# A nanobody against ORC1-type DNA replication protein 3

The surface covered by this nanobody was a mostly helical patch on ORC1-type DNA replication protein 3 of Halobacterium salinarum. Charged and hydrophobic side chains lay close together there, bordered by loops. All structures and binding effects described here came from computation, not from measurement.

Target sequence: MVKGTPLSGKSLLFALTRLDRNNPEKEWFRTSEIHEVYQTVARDVEVEPKGYNRALELLNKHVTTGVLESKKKERGDQGKFRSYSLQGDVESTRTGLINSTPELQTLMGW

Starting nanobody: DVQLVESGGGLVQPGGSLRLSCVASGFSLNLFDMGWVRQAPGKGLEWVSDIRFLGKTDYADSVKGRFAISRDNAKNTLYLQMNRLKPEDTAVYYCARHSYLGGGYGGVEIKIAGQGTQVTVSS

Numbering runs sequentially along each chain, without an antibody scheme. Each round changed the best design so far, called the parent.

## Round 1: L101A

Binder Leu101, in the third binding loop (CDR3), only grazed target Gln39 and Pro49. The L101A variant's predicted engagement with the target faded. No reliable binding arrangement emerged, and such light contacts did not readily explain the loss. The starting design remained the parent.

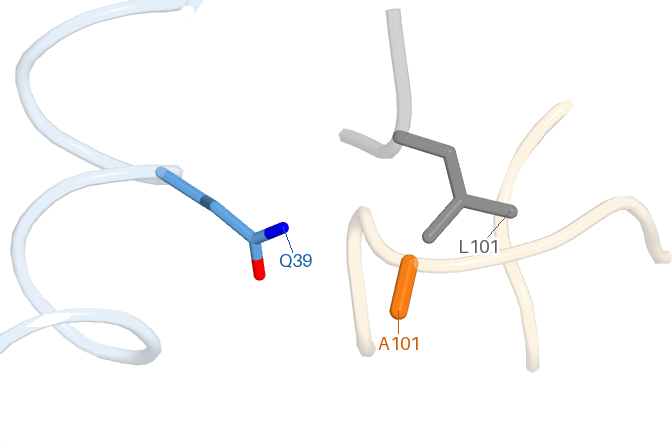
L101A beside target Gln39, with the old side chain gray, the new one orange and target residues blue. In every panel, a dashed line is a polar contact in that particular model; a bond that most other predictions lack is treated as absent in the text.

## Round 2: S28D/D33P/L54A

In the binder's CDR1, Ser28 brushed target Asn22 and Asp33 formed a salt bridge with target Arg43. In CDR2, Leu54 rested against target Asp44, Leu107 and Trp110. Next to the parent, the variant was predicted to bind far worse and was dropped. Proline removed a charge and restricted the backbone, while alanine offered less packing surface, but the blame could not be divided.

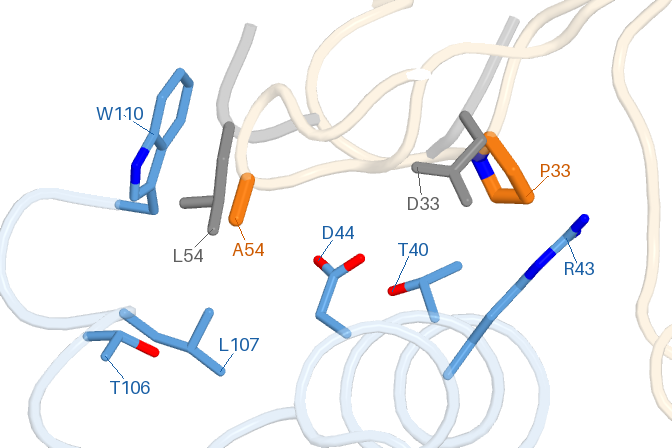
L54A and D33P with target Thr40, Arg43, Asp44, Leu107 and Trp110.

## Round 3: L31D/Y100I

Binder Leu31 lay against target Arg18, Asn22 and Val37, with backbone hydrogen bonds to Arg18 and Thr40. Binder Tyr100 covered target Ala42, Arg43 and Pro49. Upon L31D/Y100I, the modelled complex formed far less readily, so the parent stayed. Burying a carboxylate or losing the broad aromatic ring could each have been costly.

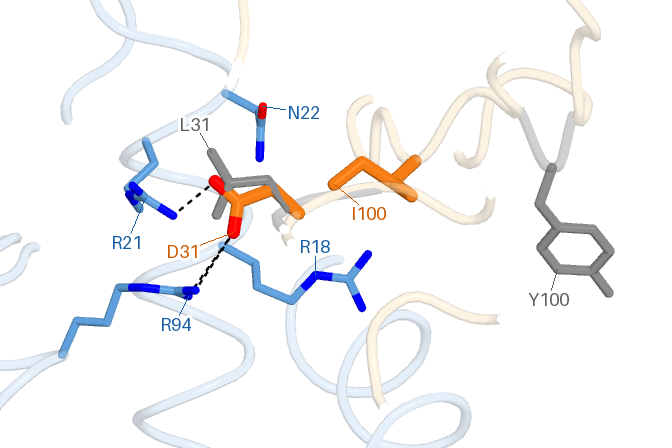
L31D/Y100I near target Arg18, Arg21 and Asn22, with the old binder overlaid on the new pose.

## Round 4: E109S

Binder Glu109, in CDR3, had no lasting contact with the target. With E109S, predicted binding stayed put, and the change was not kept. Serine also made no lasting contact, which probably explained the tolerance. Contacts gained elsewhere, including binder Phe53 against target Val41, brought no clear benefit.

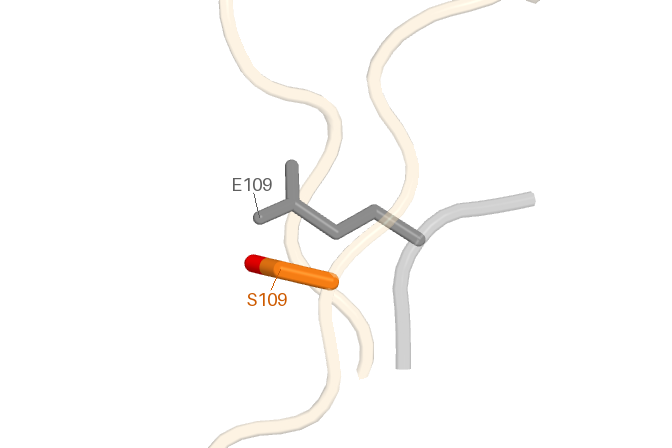
E109S, with no target residue near enough to draw.

## Round 5: R52W/Y100V

Binder Arg52 leaned on target Arg43 despite their like charges, and binder Tyr100 touched the same arginine. With R52W/Y100V, expected affinity decreased sharply, and both changes were discarded. The variant had no dependable placement. Tryptophan's bulk or valine's short reach may have outweighed any relief of charge repulsion.

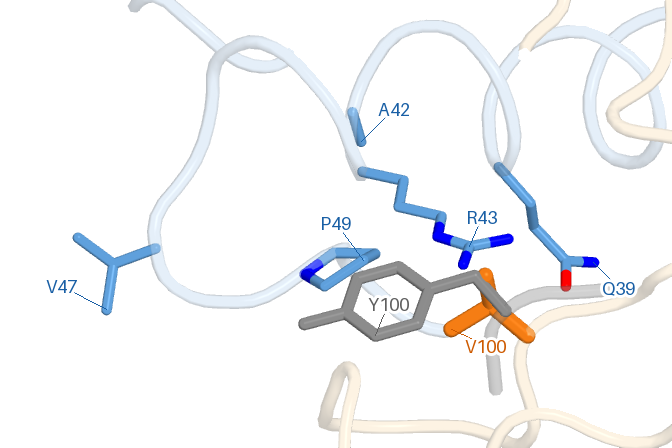
Y100V with target Gln39, Ala42, Arg43 and Pro49.

## Round 6: D33L/L54R/Y105S

Binder Asp33 paired with target Arg43, binder Leu54 met the patch around target Trp110, and binder Tyr105 had no regular partner. This variant's computed engagement faded greatly, leaving the parent in place. The lost salt bridge or a long, charged arginine beside hydrophobic residues might have been responsible.

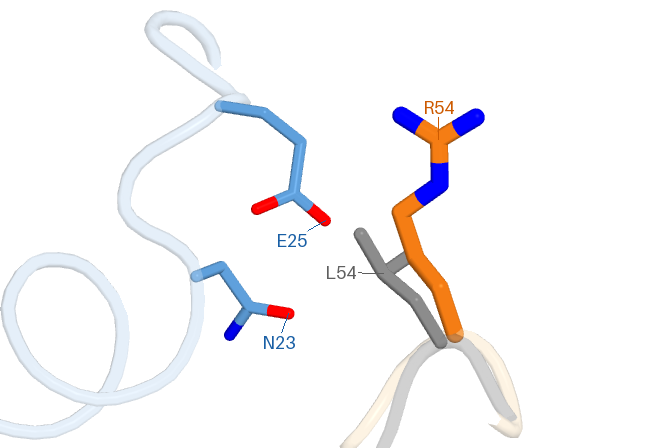
L54R near target Asn23 and Glu25, with the old binder superposed on the new pose.

## Round 7: N30S/L31Q/F32R

Binder Asn30 hydrogen-bonded to target Arg18 and Asn22, binder Leu31 packed alongside, and binder Phe32 covered target Glu36 and Val37. Compared with the parent, the variant bound far worse in the prediction and was set aside. Making two hydrophobic side chains polar plausibly undermined CDR1 packing, although no change was tested alone.

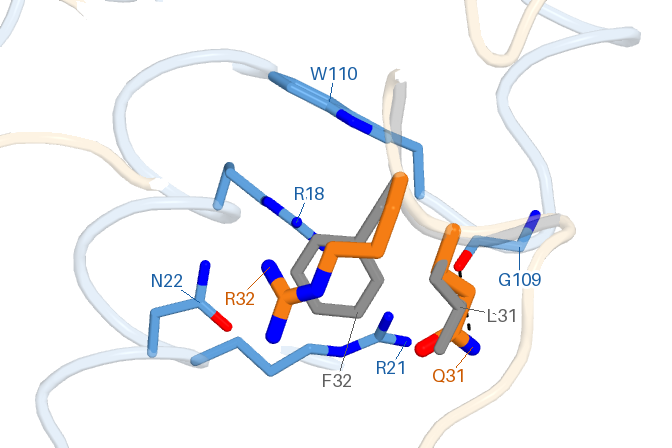
L31Q and F32R near target Arg18, Asn22 and Trp110, with the old binder overlaid on the new pose.

## Round 8: D33L

Binder Asp33, the salt-bridge partner of target Arg43, was now replaced alone. Upon D33L, the complex was predicted to form far less readily, and the change was rejected. No convincing arrangement was found, suggesting that this parent depended on the charge pair, perhaps to offset binder Arg52 nearby.

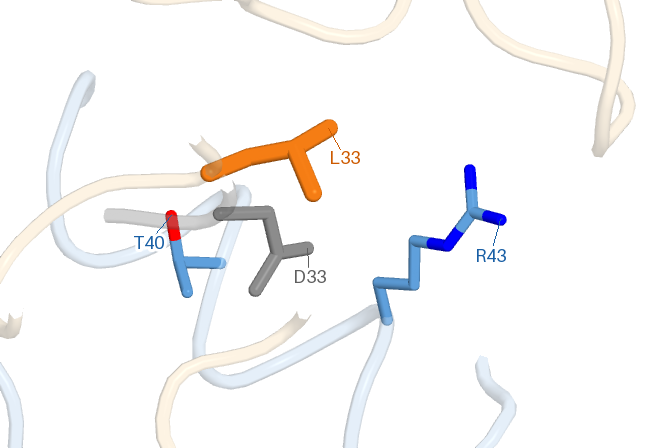
D33L beside target Thr40 and Arg43.

## Round 9: G104S

Binder Gly104 made a backbone hydrogen bond to target Glu48. For G104S, computed binding held level. Serine preserved that bond, presumably because it required no particular side chain. Binder Arg52 and Phe53 picked up contacts without evident gain, and the parent was retained.

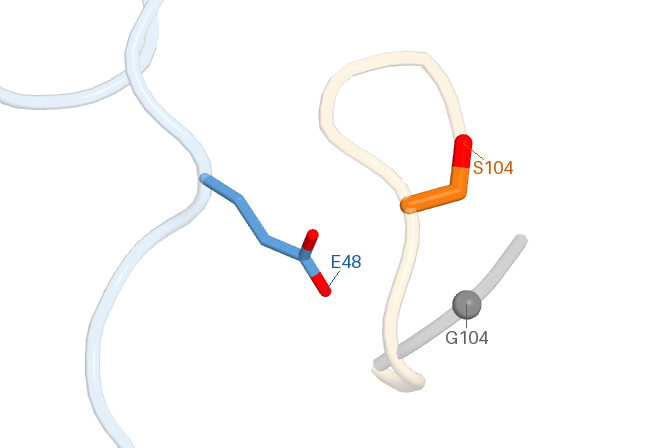
G104S beside target Glu48.

## Round 10: S28D/L54T/L101A

Binder Ser28 skimmed target Asn22, binder Leu54 sat against target Asp44, Leu107 and Trp110, and binder Leu101 lightly met target Gln39 and Pro49. With all three changed, expected affinity increased, and this variant became the parent.

Binder Asp28 now hydrogen-bonded to target Asn22, whose amide suits a carboxylate partner. The smaller Thr54 still reached target Trp110, Ala101 grazed target Gln39, and binder Phe53 gained contact with target Val41. The new bond may have helped, but no change could claim the credit. L101A had been unfavorable alone, so its cost was apparently outweighed or altered here.

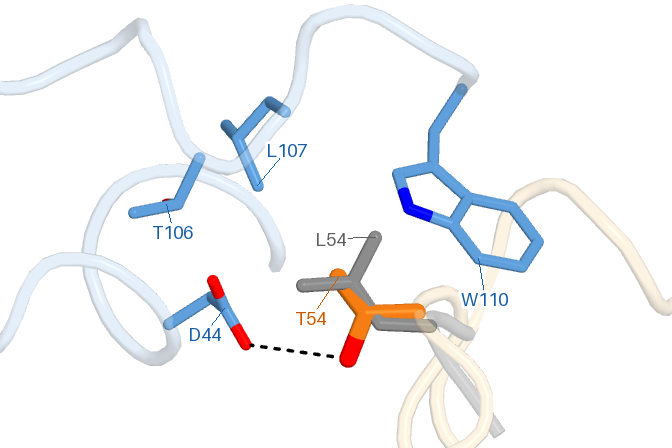
L54T with target Asp44, Thr106, Leu107 and Trp110.

## Round 11: R52Q/Y100T

In the new parent, binder Arg52 touched target Arg43 and formed a salt bridge with Asp44. Binder Tyr100 lay across target Gln39, Arg43 and Pro49. The R52Q/Y100T variant's modelled engagement weakened, and it was not carried forward.

The nanobody sat differently, with Gln52 hydrogen-bonding to target Arg82 and Thr100 against target Tyr52. The shorter side chains probably could not sustain the original arrangement.

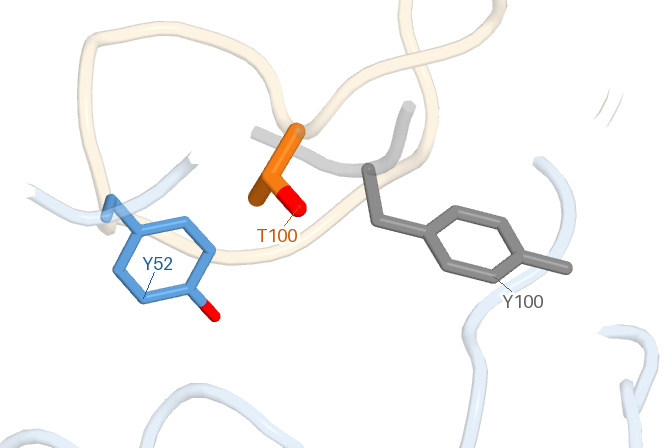
Y100T beside target Tyr52, with the old binder superposed on the new pose.

## Round 12: D33L/V108I

Binder Asp33 still paired with target Arg43, while binder Val108, in CDR3, had no consistent target contact. Next to the parent, the D33L/V108I variant was predicted to bind far better, and it took the parent's place.

Leu33 packed against target Arg43, which Ile108 just reached. Binder Arg52 moved its salt bridge from target Asp44 to Glu46 and, along with binder Thr54, packed against Asp44. Binder Leu31 lost contact with target Val37.

Arginine has a hydrocarbon stem that can accept a hydrophobic neighbor, yet D33L alone had been very unfavorable in round 8. Leucine therefore seemed to need support from Ile108, the round 10 changes, or both. A substitution's value can reverse when its surroundings change.

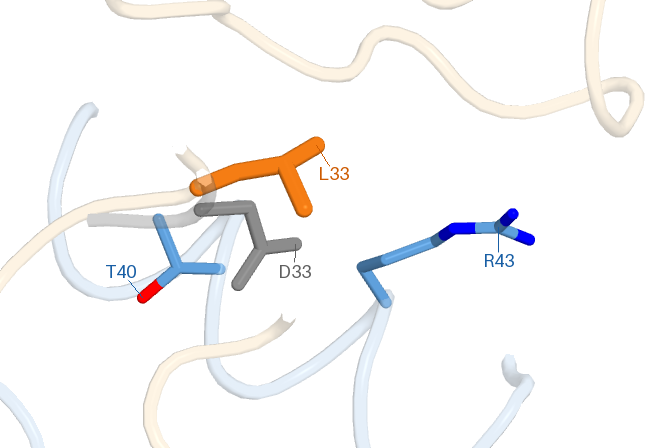
D33L with target Thr40 and Arg43.

## Round 13: F32Y

Binder Phe32 rested on target Glu36 and Val37. With F32Y, predicted binding went up slightly, and the change was kept. Tyrosine retained the same partners. Its hydroxyl may have suited the partly polar surroundings, but no new contact explained the small gain.

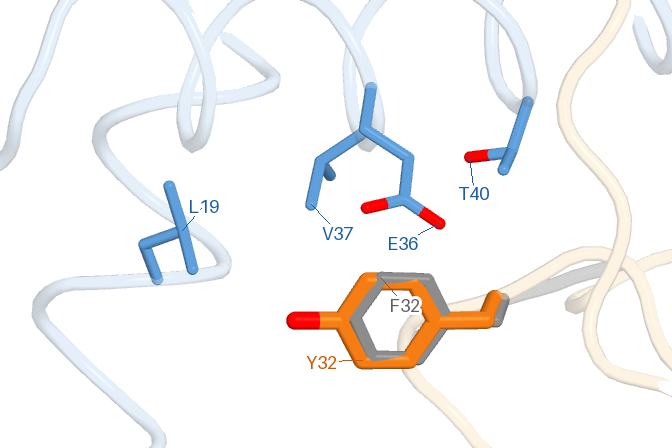
F32Y among target Leu19, Glu36, Val37 and Thr40.

## Round 14: L31W/T54N/K111Y

Binder Leu31 contacted target Arg18 and Asn22, binder Thr54 hydrogen-bonded to target Asp44 and touched Trp110, and binder Lys111 lay against target Glu36. With these changes, expected affinity fell steeply, so the parent stood. No trustworthy placement emerged. Crowding by tryptophan, altered hydrogen bonding by asparagine and loss of a positive charge near Glu36 were all possible causes.

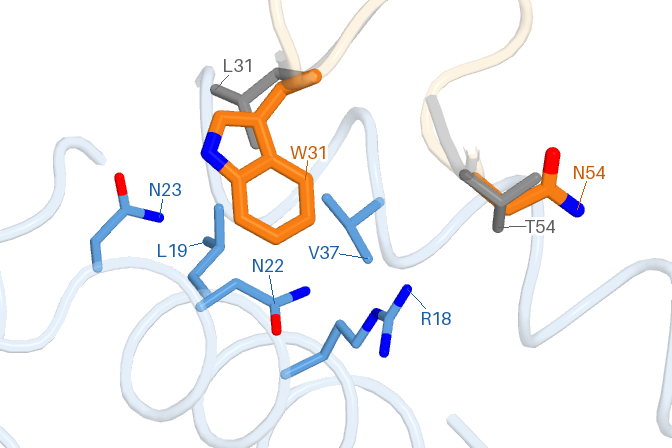
L31W and T54N with target Arg18, Asn22 and Val37, with the old binder overlaid on the new pose.

## Round 15: Y32N/F53D/T54Y

Binder Phe53 nestled among target Arg18, Thr40, Val41, Asp44, Leu107 and Trp110. Binder Tyr32 covered target Glu36 and Val37, and binder Thr54 bonded to target Asp44. Upon Y32N/F53D/T54Y, the computed complex formed far less readily, and the variant was dropped. Aspartate in a partly hydrophobic pocket beside Asp44 was a likely liability, though the other changes may have contributed.

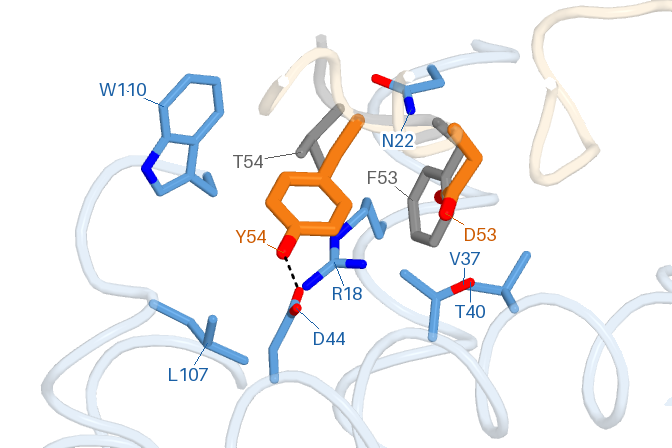
F53D and T54Y near target Arg18, Asp44, Leu107 and Trp110, with the old binder superposed on the new pose.

## The resulting design

The best design came from round 13 and carried S28D/F32Y/D33L/L54T/L101A/V108I. It was predicted to bind far better than the start, with a confidently modelled interface.

Final nanobody: DVQLVESGGGLVQPGGSLRLSCVASGFDLNLYLMGWVRQAPGKGLEWVSDIRFTGKTDYADSVKGRFAISRDNAKNTLYLQMNRLKPEDTAVYYCARHSYAGGGYGGIEIKIAGQGTQVTVSS

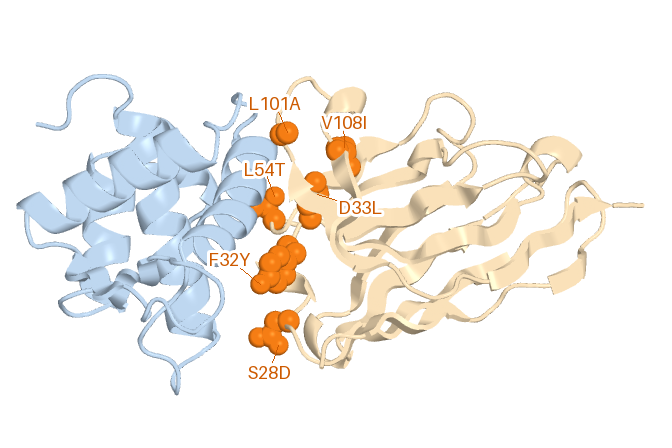
The final complex, with the target pale blue, the binder pale orange and side chains differing from the start as orange spheres.

## What this target wanted

The predictions favored aromatic and aliphatic packing surrounded by polar contacts. Binder Phe53 occupied the pocket by target Val41, Leu107 and Trp110, binder Tyr32 covered target Glu36 and Val37, and binder Tyr100 spanned target Gln39, Arg43 and Pro49. Binder Asn30 and Leu31 held target Arg18 and Asn22, while the small, polar Thr54 suited target Asp44.

Complementary charges completed the modelled interface: binder Arg52 and Lys56 with target Glu46, binder Asp58 with target Arg43, and binder Arg97 with target Glu36. At binder position 33, aspartate was preferred in the starting design, and leucine only alongside S28D/L54T/L101A/V108I.

The predictions disfavored variants that replaced binder Leu31 or Arg52, removed the rings at 32, 53 or 100, or put alanine, arginine, asparagine or tyrosine at 54. Those changes all came in combinations, so each was a caution rather than an isolated effect.